Mutating a Nanobody Against a Fish Ig-like Protein

The target is an Ig-like domain-containing protein from Percomorphaceae, possibly one domain of it: MDITALCTVLAVLRVLPNRSQFFQYETVSLSCGQQEEWRVKRNTSKNINKECFTSRNGTNESLCFIDDLYPSDSGVYWCESAEGECRDAVTITVTRGSVILESPVLPVMEGDDVTLRCTNRTPSASNLTDFYKDGFLIRSSSTGNMTIHNASQSDEGVYKCNISGVGQSPDSWLIVRGEICPKIYFYNVFCAGLLSNNAKIELNL

The binder is a nanobody (VHH), which starts as: DVQLQESGGGLVQAGGSLRLSCAASGSISSFLETGWWRQAPGKEREFVARINIRGRIRLADSVKGRFTISIDSAENTLALQMNRLKPEDTAVYYCFADDDKEYWGQGTQVTVSS

Computed backbone of the complex, before any changes:
């Protein structure tokens, strides 16, 4: 293990769409890329340390497809190998509320442009939108969008938004990562750590 | 506070059709889910049909192929078209909407005579 280069391991977990927040009845697809060895596991209110498996796709990839999301699907999702190795834990939040923040659930790379969108469950005629980072107002927008240019570690934090006259989104954690590793090293986060209700991705910091 | 009002119930011969409507004081298309439940005398309320905010429809097995659920956005109503009615469809039919909480109509009686 080469620990002299602190670097970012590319995510094995794929989440489509790549966001942490969903309205009830939306759809999400999760997969771990590698056939046979890796599977999607989850901790939700109804499913503790359980596999989420729907089918295999055309490339024989195990697929966790949730066609109608419910708040009870909220929780931590990760990739687990046959040997019990865990990677890429992410938190998915499903709300019955009127507002979500569309923020990437997978870590973004330093230098990337990141667009956050504050979305009303139903279309409205007028949307003055406020964006908050770590409890502080950082942007007011008439378009409902906020772009973070050339993301840095200082952009990491807890984001939410509020649409005037409508409501607030849940919190979303934005994670910013440094350069990609020349070798794939990852934290050996034993799955027991995920069971301790550490909802954020410990393996990435 | 949301109010739901059913209409279109009545007496019909077996094999006949009825169309139920549900008017809402708010926008019917904005609810997370809308649908129909029914309660026959001496029985528990049972699911009939629902349509969620994404437009996905689910029907109880006992009514598949006979009943159709729809939203008329222009009239702001939820509809249940009931065809090939059977005596066992006799019940009070309730309009249902789910959002911040569950909202129920007062019900409309459907009676199918043999």
């Amino acid at each position: 293990m080469d620990i002299t280069a602190l670097c970012t391991v590319l995510a094995v977990l794929r989440v489509l769409p790549n966001r942490s927040q969903f309205f009830q009845y939306e759809t999400v697809s999760l997969s771990c890329g590698q056939q046979e060895e890796w599977r999607v596991k989850r901790n939700t209110s109804k499913n503790i340390n359980k596999e989420c498996f729907t089918s295999r796709n055309g490339t024989n990839e195990s697929l966790c497809f949730i066609d109608d999301l419910y708040p009870s699907d909220s929780g931590v999702y990760w990739c687990e190998s046959a040997e019990g190795e865990c990677r890429d834990a992410v938190t998915i939040t499903v709300t019955r509320g009127s507002v979500i923040l569309e923020s990437p659930v997978l870590p973004v790379m330093e230098g990337d442009d990141v667009t956050l969108r504050c979305t009303n469950r139903t279309p409205s005629a007028s949307n003055l939108t406020d964006f908050y980072k770590d409890g502080f107002l950082i942007r007011s927008s008439s378009t409902g969008n906020m772009t973070i240019h050339n993301a840095s570690q200082s952009d990491e934090g807890v984001y939410k938004c509020n649409i005037s006259g409508v409501g607030q989104s849940p919190d979303s954690w934005l994670i910013v990562r440094g350069e990609i590793c020349p070798k794939i090293y990852f934290y050996n986060v034993f799955c027991a750590g995920l069971l301790s209700n550490n909802a954020k991705i410990e393996l990435n910091l | 506070d949301v109010q739901l009002q059913e209409s279109g119930g009545g007496l019909v011969q077996a094999g006949g059709s009825l169309r139920l409507s549900c008017a809402a004081s708010g926008s019917i298309s904005s609810f997370l889910e809308t649908g129909w439940w029914r309660q026959a005398p001496g029985k528990e309320r049972e699911f009939v049909a629902r349509i969620n905010i994404r437009g996905r429809i689910r029907l109880a097995d006992s009514v598949k192929g006979r009943f159709t659920i729809s939203i008329d956005s222009a009239e702001n109503t939820l509809a249940l078209q009931m065809n090939r009615l059977k005596p066992e469809d006799t019940a009070v039919y309730y309009c249902f909407a789910d959002d911040d909480k569950e909202y129920w109509g007062q019900g409309t009686q459907v009676t199918v005579s043999s």

Residues are numbered sequentially along each chain, without an antibody numbering scheme. The structures and binding effects described here, however plausible, are computed and have not been measured.

The site lies mainly on target loops, with an aromatic side chain, Y25, two arginines, R96 and R121, and an acidic pair, D67 and D68. The starting binder meets Y25 with CDR1 and CDR2, the acidic pair with arginines in CDR2, and the arginines with aspartates in CDR3. Each mutant is built on and compared with the template, the best design so far.

Mutant 1. E33Y + R54H is predicted to bind the target far worse than the template. Binder E33 in CDR1 and R54 in CDR2 both lie against target Y25 and hydrogen-bond to it, and R54 also bonds to target T27. The mutant has no reliable pose. Tyrosine may crowd Y25, and histidine lacks the reach of arginine.

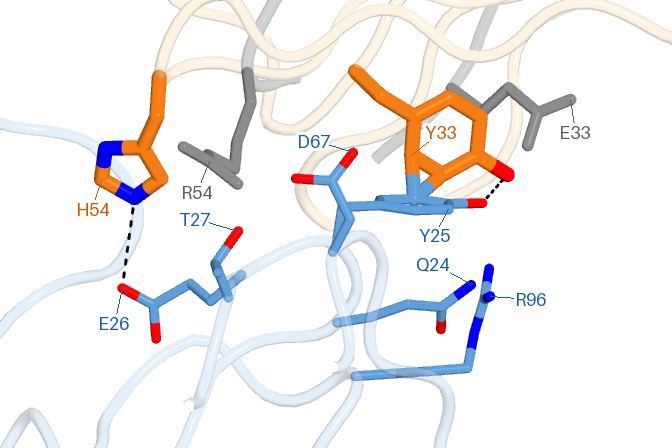
R54H and E33Y near target Y25, E26 and T27, with old side chains gray, new ones orange and target residues blue. Here and below, any dashes link polar atoms that lie close in one sampled model; a bond that most other predictions lack is treated as absent in the text.

Mutant 2. I53D + D98S amounts to a large predicted loss for binding. In the template, binder I53 (CDR2) rests against target R121, and binder D98 (CDR3) forms a salt bridge with target R96. Aspartate gives up the nonpolar surface of isoleucine, and serine cannot pair charges. Either could explain why no dependable complex emerges.

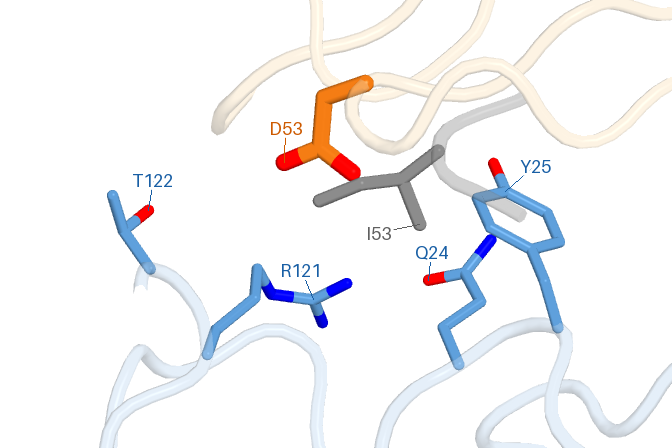
I53D near target Y25, R121 and T122.

Mutant 3. Against the template, L32F + R50K is expected to leave a much poorer binder. Binder L32 (CDR1) sits among target Y25, R96 and R121, while binder R50 (CDR2) pairs with target D68. The mutant's placement is uncertain. Both mutations keep the chemical class, which suggests that shape matters at one or both positions.

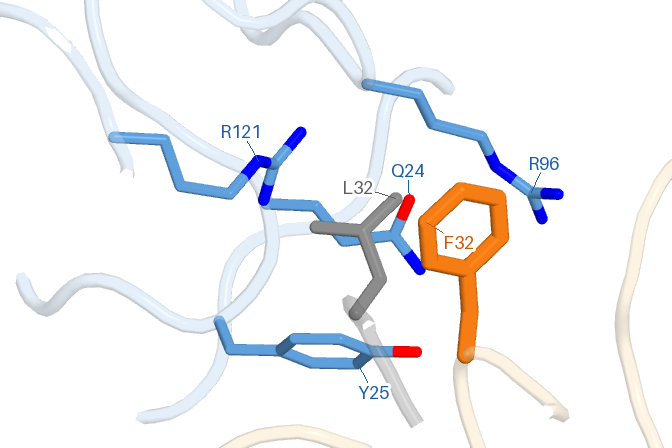
L32F beside target Y25, R96 and R121.

Mutant 4. The I53E + R54K + D99T variant is modelled as a far weaker binder, with no settled pose. It alters the binder residues that touch target R121 (I53) and Y25 and T27 (R54). It also removes the salt bridge from binder D99, in CDR3, to R121. A new acid at 53 does not appear to compensate.

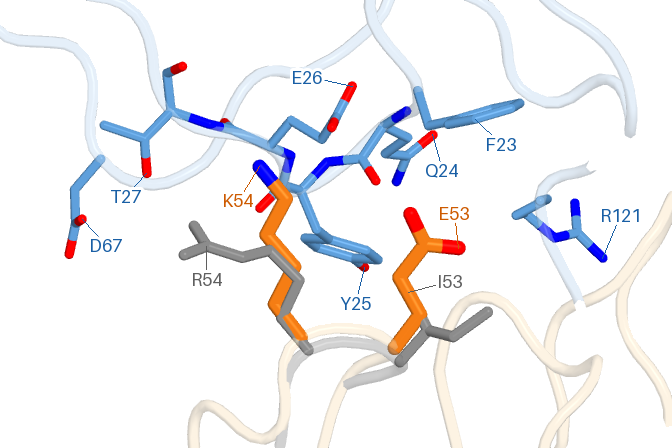
R54K and I53E, laid onto the template's pose, near target Y25, T27 and R121.

Mutant 5. E33G + R56S + K101G is a predicted gain for binding. Binder G33 only grazes target Y25, and S56 in CDR2 gives up the salt bridges of R56 to target D67 and D68. Binder 101 in CDR3, previously without a lasting contact, now brushes target R96.

The explanation may lie in a shift of pose. Binder N52 gains a hydrogen bond to the backbone of Y25, and I53 reaches target F23. Binder R54 leaves Y25 and pairs with target E26 and E102, although this brings it near the like charge of target R19. Removing bulk at 33 may allow this seating, but the three mutations cannot be separated. This mutant becomes the template.

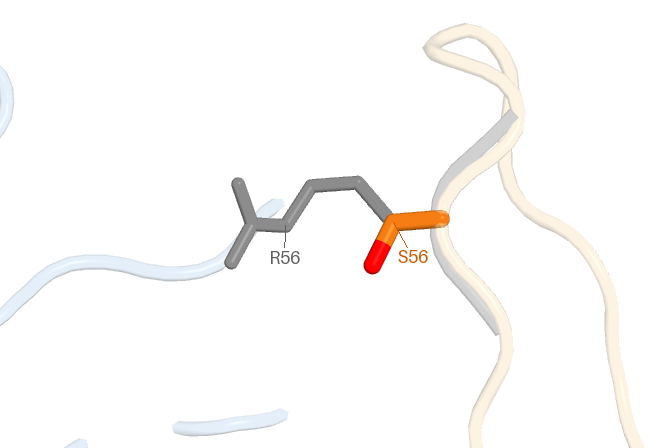
R56S, with the old binder laid onto the new pose and no target residue close enough to be drawn.

Mutant 6. Against the new template, G33D + R54P is predicted to bind much more poorly, and it finds no clear position on the target. Proline cannot keep the salt bridges from binder R54 to target E26 and E102, and it constrains the CDR2 backbone. Aspartate also returns a charge to the space beside target Y25.

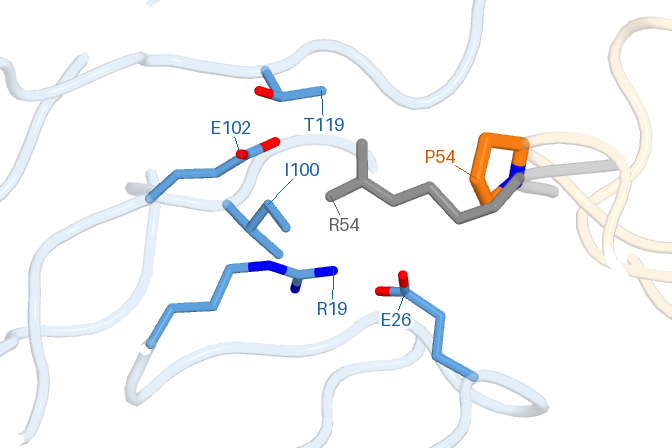
R54P, laid onto the template's pose, near target R19, E26 and E102.

Mutant 7. R50W + I53Y + D99Y gives a far worse predicted binder. Binder W50 lies against target Y25, where R50 pairs with target D67 and D68. Binder Y53 keeps target R121 and adds Y25 but loses F23, and Y99 trades the R121 salt bridge for a backbone hydrogen bond to target R96.

Elsewhere, binder F31 gains a backbone bond to R121, while N52 loses its bond to Y25 and S30 leaves target T122. The new contacts, and the departure of binder R54 from target R19, seem insufficient to repay the lost charge pairs.

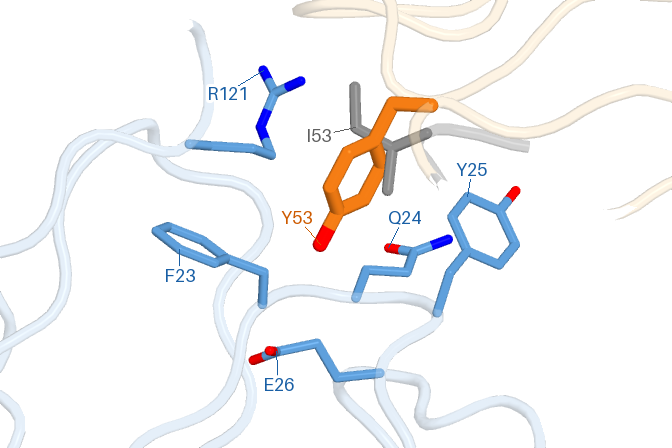
I53Y near target F23, Y25 and R121, with the old binder laid onto the new pose.

Mutant 8. R50Y + R54D + D100E comes out as a heavy predicted loss, with no trustworthy pose. Two binder arginines that face target acids disappear, and D54 would probably be repelled by target E26 and E102. Binder D100 in CDR3 only skims target R96, so its mutation seems the least likely cause.

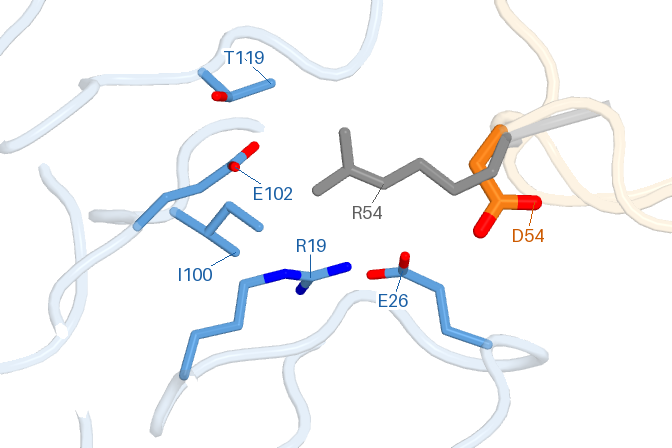
R54D, laid onto the template's pose, near target R19, E26 and E102.

Mutant 9. Relative to the template, R54G + D99E is expected to weaken binding greatly. Glycine removes the side chain that bridges target E26 and E102. Glutamate at binder 99 keeps the charge facing target R121 but adds a methylene group. The mutant does not dock convincingly, plausibly because the arginine is missing.

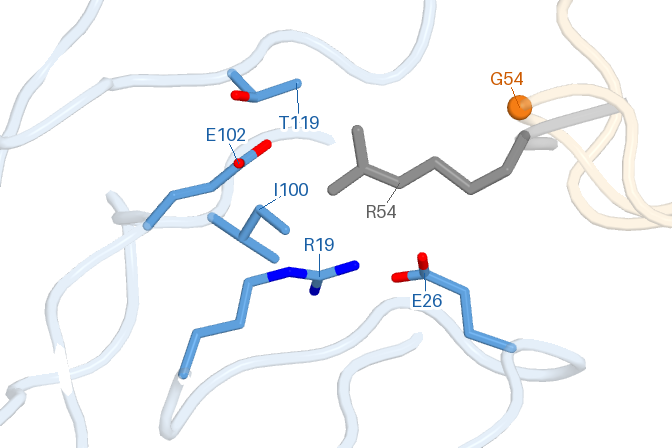
R54G, laid onto the template's pose, near target R19, E26 and E102.

Mutant 10. The N52D + D98P variant is computed to bind far less well and lacks a reliable pose. Binder N52 and D98 both touch and hydrogen-bond to target Y25, and D98 also pairs with target R96. Aspartate lacks the side-chain donor of asparagine, while proline offers neither a polar group nor a charge.

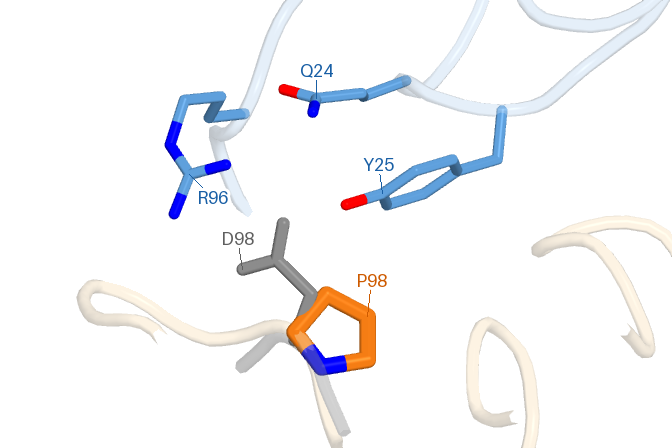
D98P, laid onto the template's pose, near target Q24, Y25 and R96.

Mutant 11. S30L + L32T is a large setback for predicted binding. Binder S30 in CDR1 touches target T122 and bonds to R121 through the backbone. Binder L32 now contacts target F23 as well as Y25, R96 and R121. Threonine is probably too short and polar to replace it, though the uncertain pose leaves this unconfirmed.

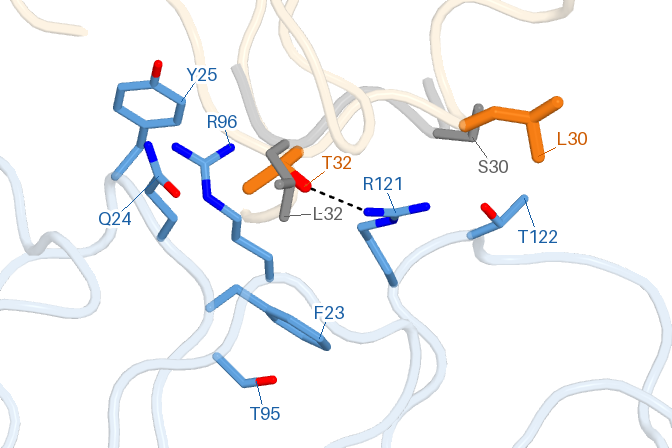
L32T and S30L near target F23, Y25, R121 and T122.

Mutant 12. Against the template, G33A + G101K is predicted to yield a better binder. The methyl group of binder A33 packs against target Y25, which glycine hardly reaches. The restored K101, like G101, only brushes target R96, but its neighbor D100 gains a backbone hydrogen bond to that residue. Filling a small gap beside Y25 is a reasonable explanation, although the lysine may contribute. This mutant becomes the template.

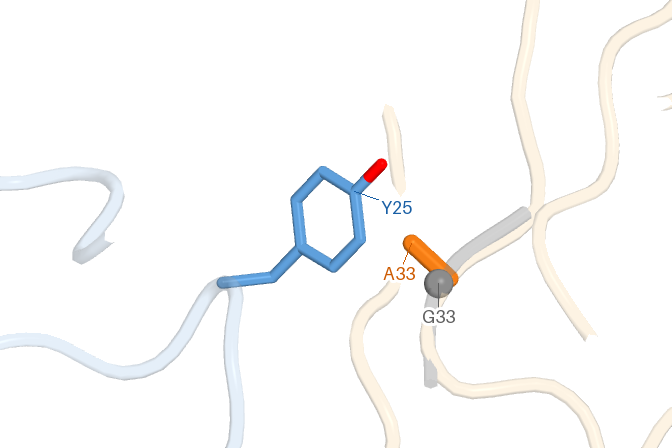
G33A beside target Y25.

Mutant 13. S29G + L32I + R54K binds the target far worse in the prediction. Binder I32 keeps target Y25 and R121 but loses F23 and R96. Binder K54 pairs with target E26 alone, where arginine also reaches E102, and G29 in CDR1 gives up a faint touch on target P123. Binder S30, N52 and I53 lose packing too. Even close chemical relatives appear to loosen the fit.

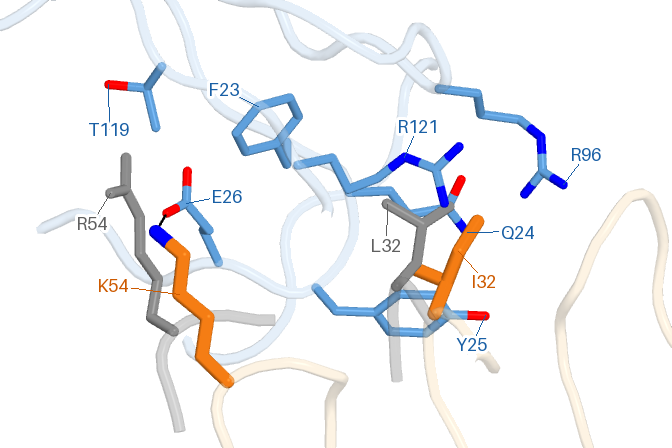
R54K and L32I near target F23, Y25, E26 and R121.

Mutant 14. S30N + L32F + I53V is a major predicted loss. Binder N30 keeps target T122 and adds a backbone bond to R121, and V53 retains both partners of isoleucine. However, F32 misses target F23, and CDR3 loses the D99 salt bridge to R121 and the D100 bond to R96. The larger ring may disturb the neighboring contacts.

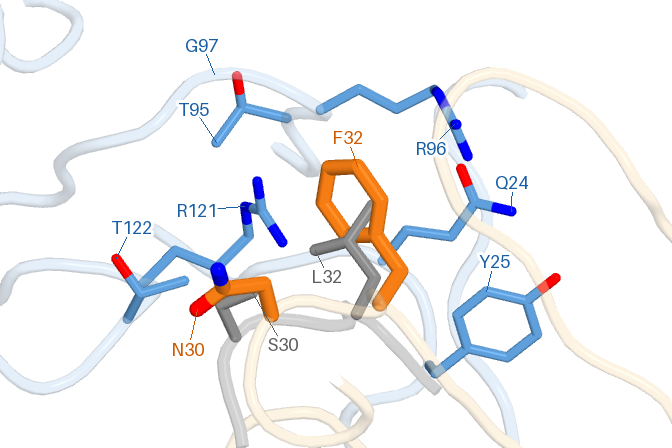
L32F and S30N near target Y25, R96, R121 and T122.

Mutant 15. Compared with the template, L32M + D98Y is expected to leave a much weaker binder, with no definite pose. Both binder positions contact target Y25 and R96. Methionine is nonpolar but lacks the branched shape of leucine, and tyrosine replaces a salt bridge with bulk in the same neighborhood.

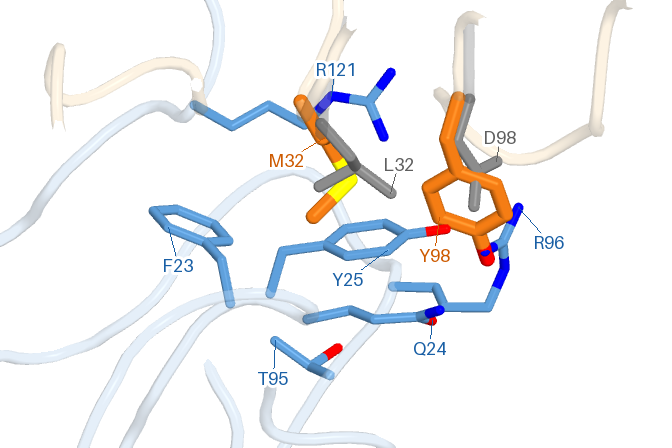
D98Y and L32M, laid onto the template's pose, near target Y25, R96 and R121.

Mutant 16. The L32D + R50N variant is predicted to be a far poorer binder, and its orientation is unresolved. An acid at binder 32 might seem to suit target R96 and R121, but it sacrifices nonpolar contact with F23 and Y25. Binder R50, which here bonds to the Y25 backbone and pairs with target D68, loses both length and charge.

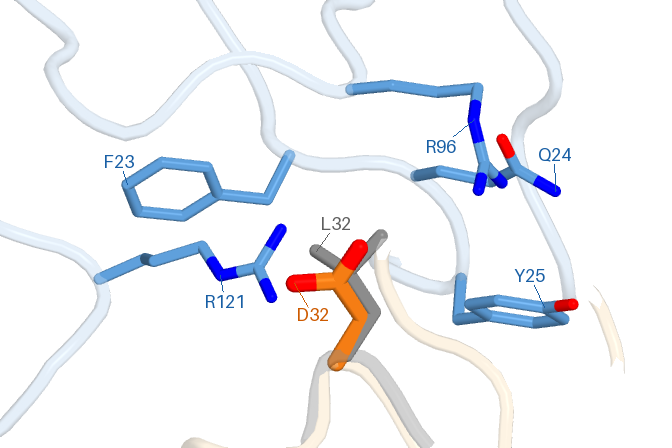
L32D, laid onto the template's pose, near target F23, Y25, R96 and R121.

Mutant 17. F31L + L32E + R58K registers as a large predicted loss, again without a credible pose. Binder F31 in CDR1 has no lasting target contact, but glutamate at 32 puts a charge beside target F23 and Y25. In this template, binder R58 (CDR2) forms salt bridges with target D67 and D68, which lysine may span less well.

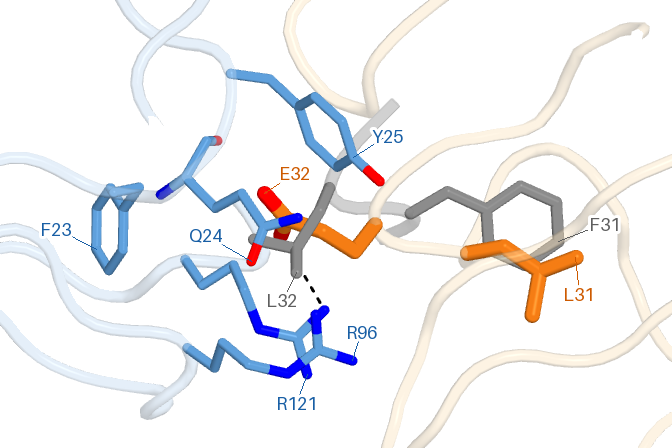
L32E and F31L near target F23, Y25, R96 and R121.

Mutant 18. Against the template, R58Y + D99E + D100W is modelled to bind far more weakly. Tyrosine removes the binder charge facing target D67 and D68. Glutamate lengthens the side chain paired with target R121, and tryptophan adds bulk where binder D100 bonds to R96 through the backbone. With no firm pose, the cause remains open.

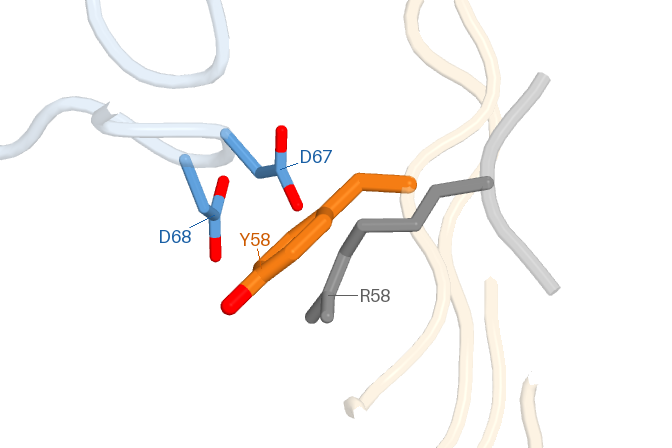
R58Y near target D67 and D68.

The best design overall is mutant 12, which differs from the start by E33A + R56S. It is predicted to bind far better than the starting nanobody, with moderate confidence in the modelled interface. Its sequence is: DVQLQESGGGLVQAGGSLRLSCAASGSISSFLATGWWRQAPGKEREFVARINIRGSIRLADSVKGRFTISIDSAENTLALQMNRLKPEDTAVYYCFADDDKEYWGQGTQVTVSS

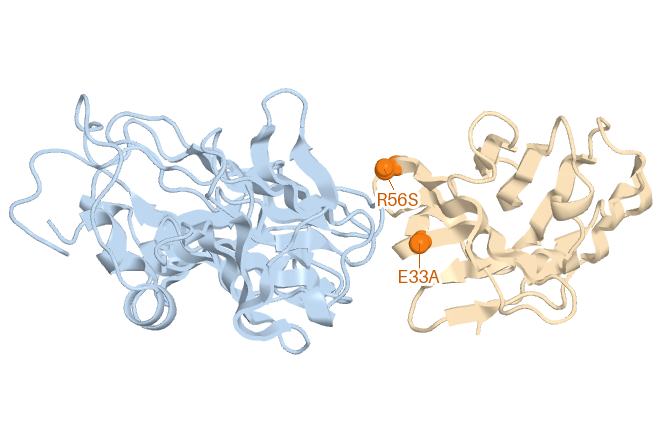
The final complex, with the target pale blue, the binder pale orange and side chains that differ from the start as orange spheres.

For this target, the predictions favor a closely fitted center around Y25. Binder L32 carries the nonpolar contact with target F23, Y25, R96 and R121, supported by I53. Position 33 seems best kept small, with alanine against Y25, while binder N52 and D98 supply hydrogen bonds to that tyrosine.

Around this center, the predictions favor complementary charges: binder R54 facing target E26 and E102, R50 and R58 facing the D67 and D68 pair, D98 facing R96, and D99 facing R121. Binder R56 can be spared. The changes to avoid are bulk or charge at 33, replacement of L32, and loss of these charge pairs. Even swapping arginine for lysine or aspartate for glutamate at these positions appears only in mutants with much weaker predicted binding. Because every mutant carries several mutations, each of these preferences is an inference.